# A nanobody against a Terrabacteria short-chain dehydrogenase/reductase

The target is a short-chain dehydrogenase/reductase from the Terrabacteria group, possibly a single domain of it.

Target sequence: MTKTILITGTSSGLGKGTARLFAHEGWNVVATMRRPEEERDLVQLPNVLVTRLDVQDRVSIVSAIEAAIARFERIDAVFKVVRRQ

Starting nanobody, numbered sequentially along the chain: QVQLVESGGGLVQAGGSLRLSCAASGRTFSLDEMGWFRQAPGKEREFVAAIRLSDGSTYYADSVKGRFTISRDNAKNTVYLQMNSLKPEDTAVYYCAAGQTGSPSPYRNQYAYWGQGTQVTVSS

The two are predicted to dock like this:
């Protein structure tokens, strides 16, 4: 059964790289970010769902989880990528 | 959860018209875009049209431009597909889809929610 990972902060850098790596390794990936409408690369990958998640917006967190379950039926791992500021 | 229910499919002669509806229910406030895909027997599901719910921007596959129109009624959480000048090649199961990316996409992978489909058959 294909495993699913949800990754935060996937619009660039480490998060985007991690999403690509897991997708290449055969996982289903929920690639989350604040502005998913700007994402051009990850949307083309099979088994990658790009969706909005803003950690300051509880509705977006719930919506991302629900979309992940609707698309892939399960979440097996969560990887939180946080930029330092 | 979001549920999508399509209606309006049926049998129509070539050159005719049909109007499909897709009603969304549940946590619909999270939806950013809705659209239509179709699947003919033995073929992959293909993009038809999508609409951004916030501003009504529309996107069409080249094969349906000028013949099909997608529209929305946000008060009813419903989108419509008006199909005119139908051809036998339009025969397929039509699926409603909904997503949360904020940018309607031809890539089916980006739609998390799907309806059960409605059959459209265009006879010559």

All structures and effects on binding described here are computational predictions, not measurements.

## 1. Leucine in place of Thr101

The nanobody's Thr101, in CDR3, makes a backbone-to-backbone hydrogen bond with target Glu37. With leucine, predicted affinity rises, and the edit is carried forward.

Leu101 keeps that bond and adds contacts with target Pro36, Val43 and Val50, although nanobody Ser103 loses touch with Glu37. The longer hydrocarbon side chain probably covers a nonpolar patch that threonine leaves exposed.

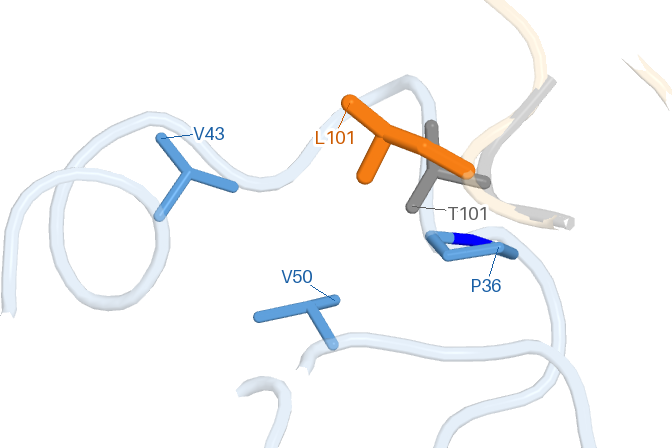
Leucine (new, orange) in place of Thr101 (old, gray), with target Pro36, Val43 and Val50 in blue. Only one of the repeated predictions is pictured each time, with dashes for its possible hydrogen bonds; the discussion ignores those that don't recur across predictions.

## 2. Arginine in place of Asn109

Asn109 of CDR3 lies against target Pro46 and hydrogen-bonds to the backbone of Val43, Leu45 and Val48. Arginine is expected to reduce affinity sharply, so asparagine stays.

The variant cannot be placed reliably on the target. A short amide suits close approach to exposed backbone, and a long, charged side chain may not fit the same space.

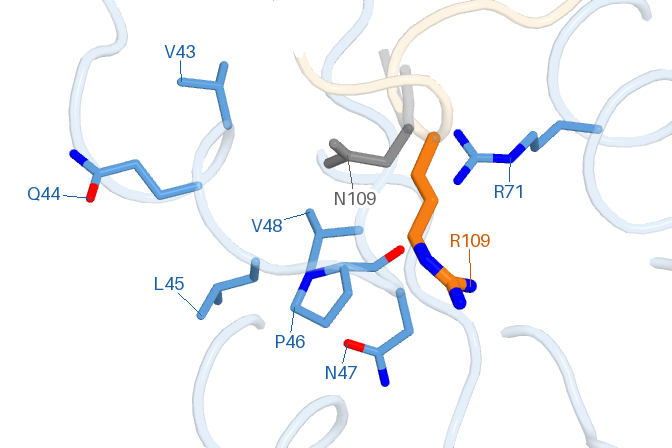
Arginine in place of Asn109, with target residues Val43 through Val48 and Arg71.

## 3. Valine in place of Arg27

In CDR1, Arg27 rests against target Glu66 and forms a salt bridge with it. Predicted binding is greatly reduced with valine, and the edit is dropped.

Val27 only grazes Glu66. Short and uncharged, it offers the carboxylate no partner, which is the likely cause of the loss.

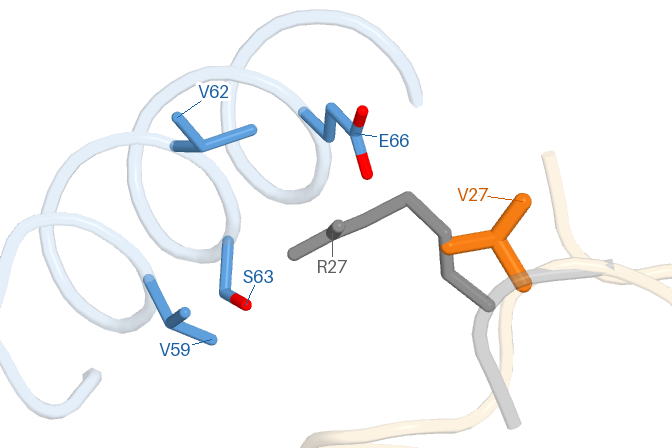
Valine in place of Arg27, with target Val59, Val62, Ser63 and Glu66.

## 4. Histidine in place of Gly102

Gly102 of CDR3 has only marginal contact with target Glu37. Histidine is expected to hurt badly, and glycine is retained.

No dependable binding geometry emerges, so contacts cannot explain the result. The ring may lack room, or the loop may need a backbone conformation that glycine adopts most easily.

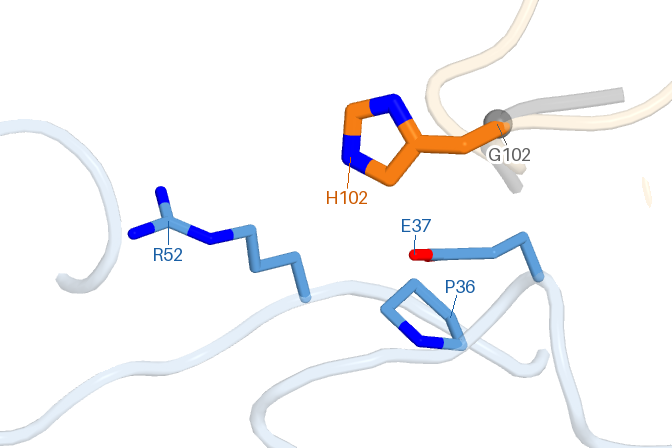
Histidine in place of Gly102, with target Pro36, Glu37 and Arg52.

## 5. Serine in place of Arg27

This variant puts a small polar residue where CDR1 pairs with target Glu66. Predicted affinity falls steeply, and the best design so far keeps its arginine.

Ser27 hardly reaches the glutamate. Polarity alone seems a poor substitute for arginine's length and positive charge.

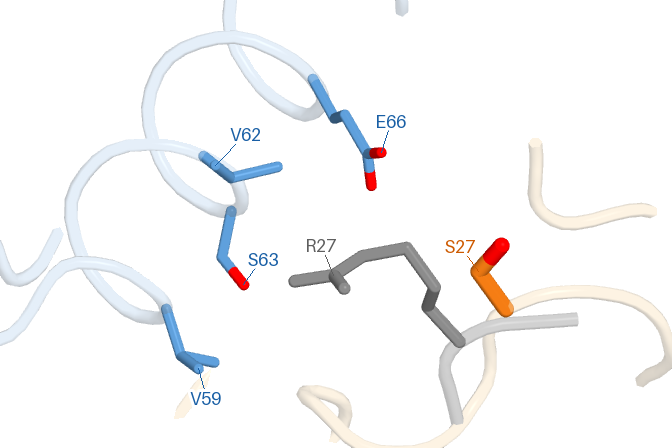
Serine in place of Arg27, with target Val59, Val62, Ser63 and Glu66.

## 6. Tyrosine in place of Gln110

Gln110 of CDR3 hydrogen-bonds to the backbone of target Val43, Val48 and Val50, and also leans on Val43 and Val50. With tyrosine, predicted binding is reduced, so the edit is set aside.

Tyr110 touches Pro36, Val43 and Val50, but its hydrogen bonds go to the backbone of Pro36 and Glu39 instead. Nanobody Asn109 gains a contact with Val43 and a backbone bond with Val50, while Leu101 loses both valines and its bond to Glu37. The ring appears to compete with Leu101 for the same patch, at the cost of glutamine's hydrogen bonds.

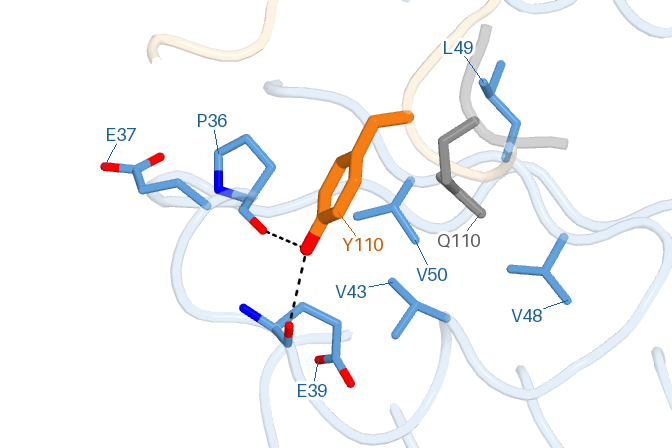
Tyrosine in place of Gln110, with target residues including Pro36, Glu39, Val43, Val48 and Val50.

## 7. Glycine in place of Arg27

Here the CDR1 side chain that meets target Glu66 is removed altogether. The edit is expected to cause a large drop in affinity and is not kept.

Gly27 makes no lasting contact with the target. Added flexibility may contribute, but the missing salt bridge is the simplest explanation, shared with valine and serine.

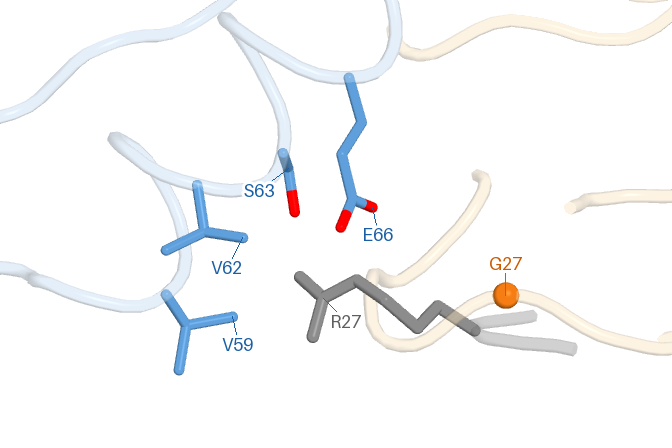
Glycine in place of Arg27, with target Val59, Val62, Ser63 and Glu66.

## 8. Threonine in place of Gln100

Gln100 of CDR3 hydrogen-bonds to target Thr51 and to the backbone of Ser63, a residue it also lies against. Threonine is expected to enhance affinity, and it joins Leu101 in the best design so far.

Thr100 keeps the bond to Thr51 and gives up Ser63, while the backbone of nanobody Asn109 gains a hydrogen bond to target Arg71. The shorter side chain may let the loop settle more favorably, though the local contacts alone do not explain the gain.

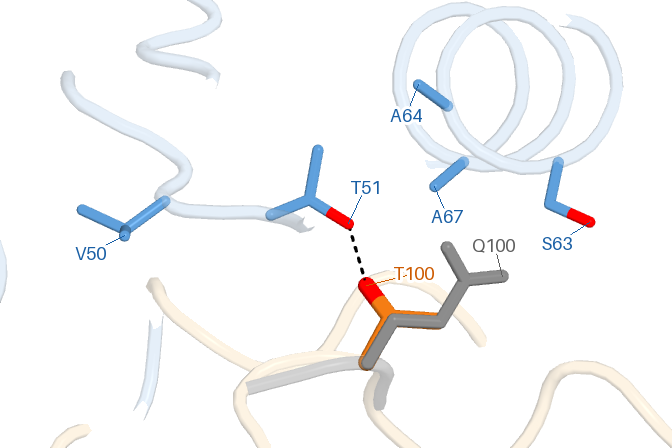
Threonine in place of Gln100, with target Val50, Thr51, Ser63, Ala64 and Ala67.

## 9. Tyrosine in place of Leu101

The nanobody's Leu101 covers target Pro36, Val43 and Val50 and shares a backbone hydrogen bond with Glu37. Predicted affinity falls sharply with tyrosine, and leucine remains.

Tyr101 still touches the nonpolar patch, adds a contact with Glu37 and hydrogen-bonds to the backbone of Glu39. The backbone pairing with Glu37 is gone, however, suggesting that the larger ring pushes the loop out of position.

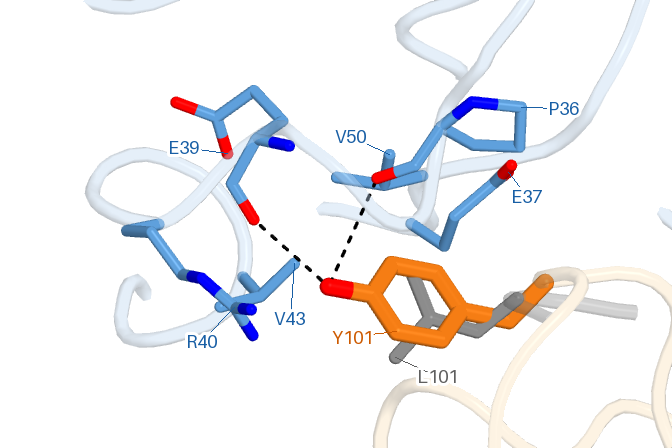
Tyrosine in place of Leu101, with target Pro36, Glu37, Glu39, Arg40, Val43 and Val50.

## 10. Phenylalanine in place of Tyr113

At the end of CDR3, Tyr113 sits against target Ala70 and hydrogen-bonds to the backbone of Ala67. With phenylalanine, predicted binding is essentially unchanged, and the design keeps tyrosine.

Phe113 lacks the hydrogen bond but rests on both alanines. Ring contact with this helix seems to matter more than the hydroxyl, or to make up for its loss.

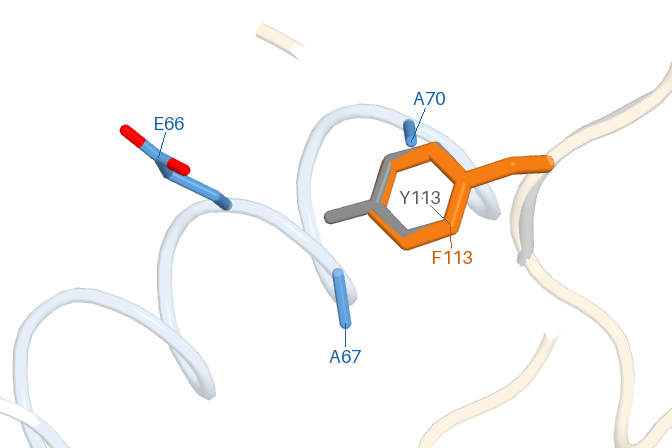
Phenylalanine in place of Tyr113, with target Glu66, Ala67 and Ala70.

## 11. Histidine in place of Tyr107

Tyr107 of CDR3 lies along target Val43 and Gln44. Histidine leaves predicted affinity about where it was and is not adopted.

His107 touches the same residues, so tyrosine's full size and its hydroxyl appear unnecessary here.

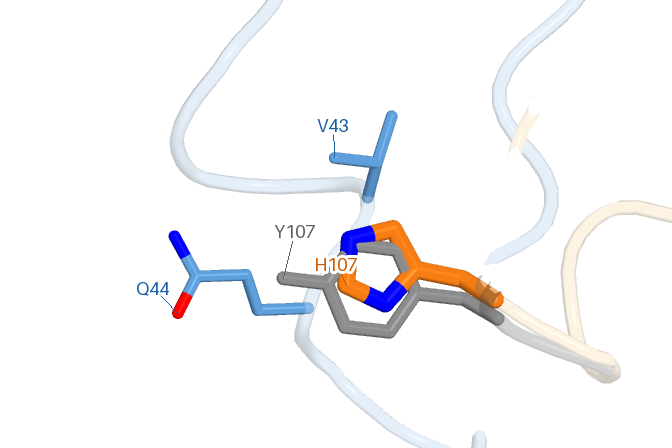
Histidine in place of Tyr107, with target Val43 and Gln44.

## 12. Glutamate in place of Tyr111

Tyr111 of CDR3 just brushes target Arg71. Predicted binding is severely reduced by glutamate, so tyrosine stays.

A negative charge near arginine might look attractive, yet the variant finds no convincing placement on the target. The contacts do not reveal why; tyrosine may support the shape of CDR3 from within the nanobody.

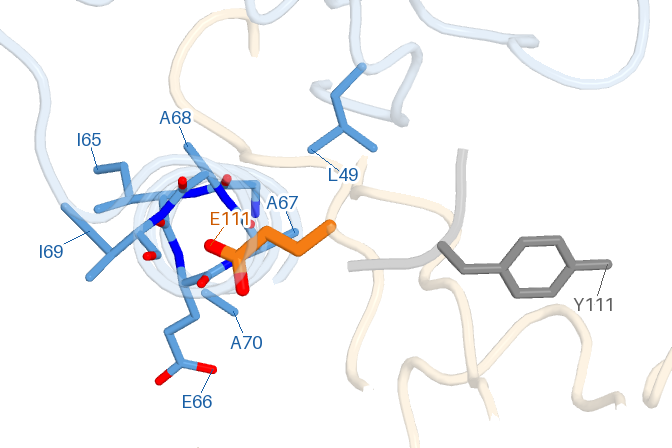
Glutamate in place of Tyr111, laid onto the earlier design's pose, with target Leu49 and Ala64 through Ala70.

## 13. Leucine in place of Asn109

In the best design so far, CDR3's Asn109 touches target Pro46, and its backbone hydrogen-bonds to Arg71. Leucine is expected to hurt greatly and is discarded.

Leu109 preserves both interactions and makes further contact with Arg71, so these contacts do not account for the loss. Leucine cannot, however, make the amide hydrogen bonds to target backbone seen earlier with asparagine. Together with the arginine result, this suggests a need for a compact polar side chain.

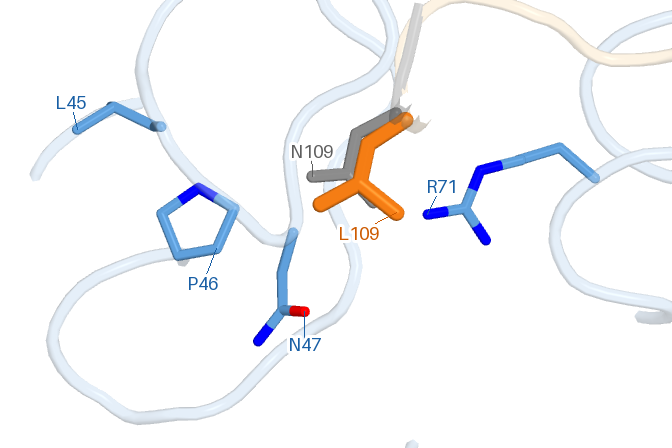
Leucine in place of Asn109, with target Leu45, Pro46, Asn47 and Arg71.

## 14. Proline in place of Tyr107

This edit exchanges the CDR3 ring beside target Val43 and Gln44 for one that closes onto the backbone. Predicted binding is improved, and proline is carried forward with Thr100 and Leu101.

Pro107 touches only Val43, but other nanobody residues gain contacts: Ser103 with target Glu37, Ala112 with Leu49, and Tyr113 with Ala67. Gln110 no longer leans on Val50. Since histidine made little difference here, the benefit plausibly comes from proline holding the loop in a suitable shape.

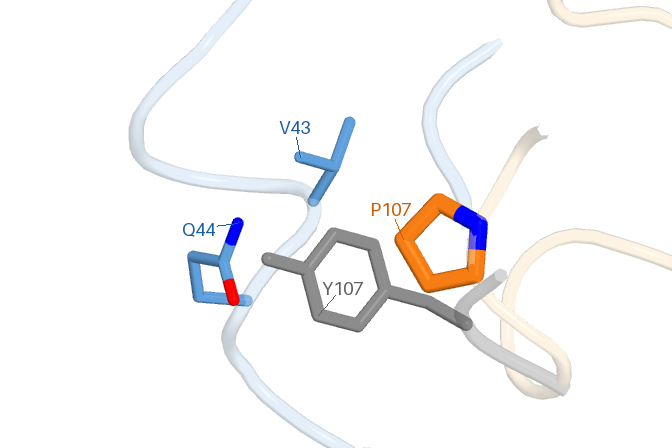
Proline in place of Tyr107, with target Val43 and Gln44.

## 15. Isoleucine in place of Leu101

Leu101 of CDR3 contacts target Pro36, Val43 and Val50 and pairs with the backbone of Glu37. With its isomer isoleucine, predicted affinity falls a long way, and leucine is kept.

Ile101 retains Pro36 and Val50 but loses Val43 and the backbone bond, and nanobody Ser103 parts from Glu37. Branching next to the backbone probably spoils the fit. As with tyrosine, reaching the patch seems insufficient without the Glu37 pairing.

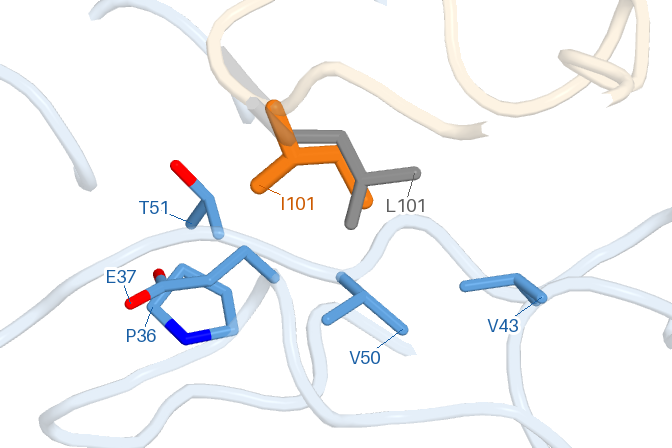
Isoleucine in place of Leu101, with target Pro36, Glu37, Val43, Val50 and Thr51.

## 16. Leucine in place of Phe29

Phe29 of CDR1 rests on target Val59. Leucine makes no appreciable difference to predicted binding, and phenylalanine is retained.

Leu29 has no persistent contact with the target, which implies that the contact with Val59 contributes little.

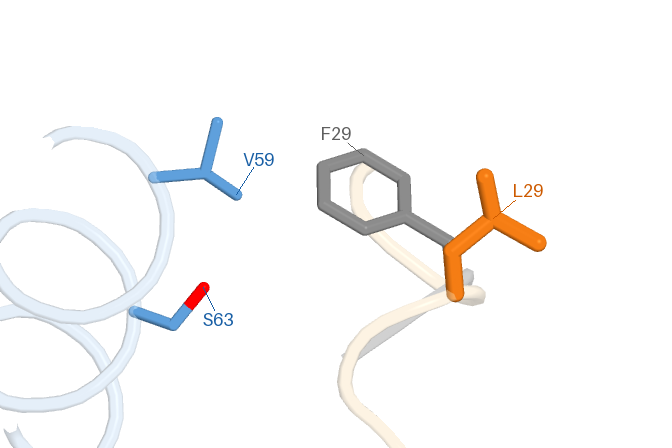
Leucine in place of Phe29, with target Val59 and Ser63.

## 17. Proline in place of Arg27

Proline replaces the CDR1 arginine that forms the salt bridge with target Glu66. It is expected to reduce affinity substantially, and arginine stays.

Pro27 scarcely touches Glu66. Nonpolar, polar, flexible and rigid replacements all fare poorly, pointing to the lost charge pair as the common cause.

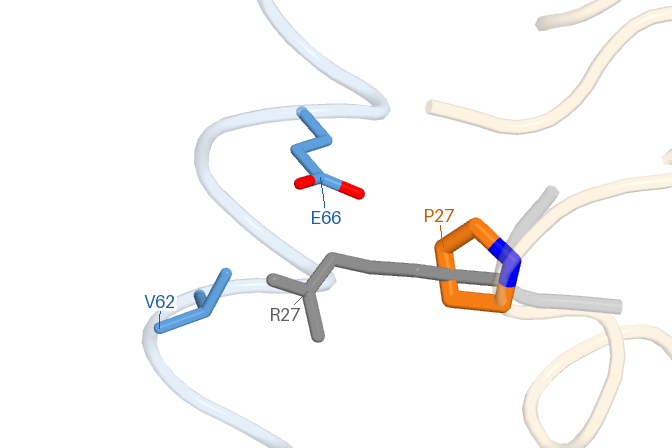
Proline in place of Arg27, with target Val62 and Glu66.

## The best design and what the target favors

The best design overall carries threonine in place of Gln100, leucine in place of Thr101 and proline in place of Tyr107. Its predicted binding is far better than that of the starting nanobody, and its interface is modelled with confidence.

Final sequence: QVQLVESGGGLVQAGGSLRLSCAASGRTFSLDEMGWFRQAPGKEREFVAAIRLSDGSTYYADSVKGRFTISRDNAKNTVYLQMNSLKPEDTAVYYCAAGTLGSPSPPRNQYAYWGQGTQVTVSS

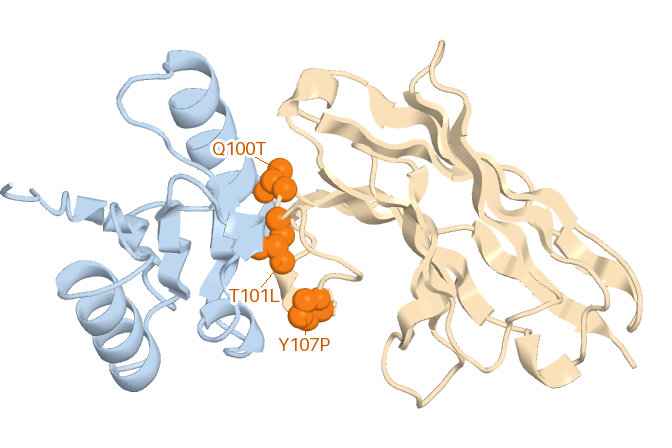
The whole final complex, with the target pale blue, the nanobody pale orange and the side chains that differ from the start as orange spheres.

The predictions favor an interface carried mainly by CDR3, with a charged anchor in CDR1. That anchor, nanobody position 27, calls for a long, positive side chain to meet target Glu66. Position 101 favors leucine, which covers target Pro36, Val43 and Val50 while preserving the backbone bond to Glu37. Asn109 and Gln110 supply amides for the exposed target backbone between Val43 and Val50. Position 100 favors a short hydrogen-bonding partner for target Thr51, and position 107 a proline beside Val43.

There is latitude at nanobody position 113, where either tyrosine or phenylalanine suits the target's Ala67 and Ala70, and at position 29, where leucine does about as well as phenylalanine.

The predictions disfavor short, uncharged residues at 27, tyrosine or isoleucine at 101, arginine or leucine at 109, and tyrosine at 110. They also favor keeping Gly102 and Tyr111: both make little contact with the target, yet histidine at the first or glutamate at the second is expected to hurt severely.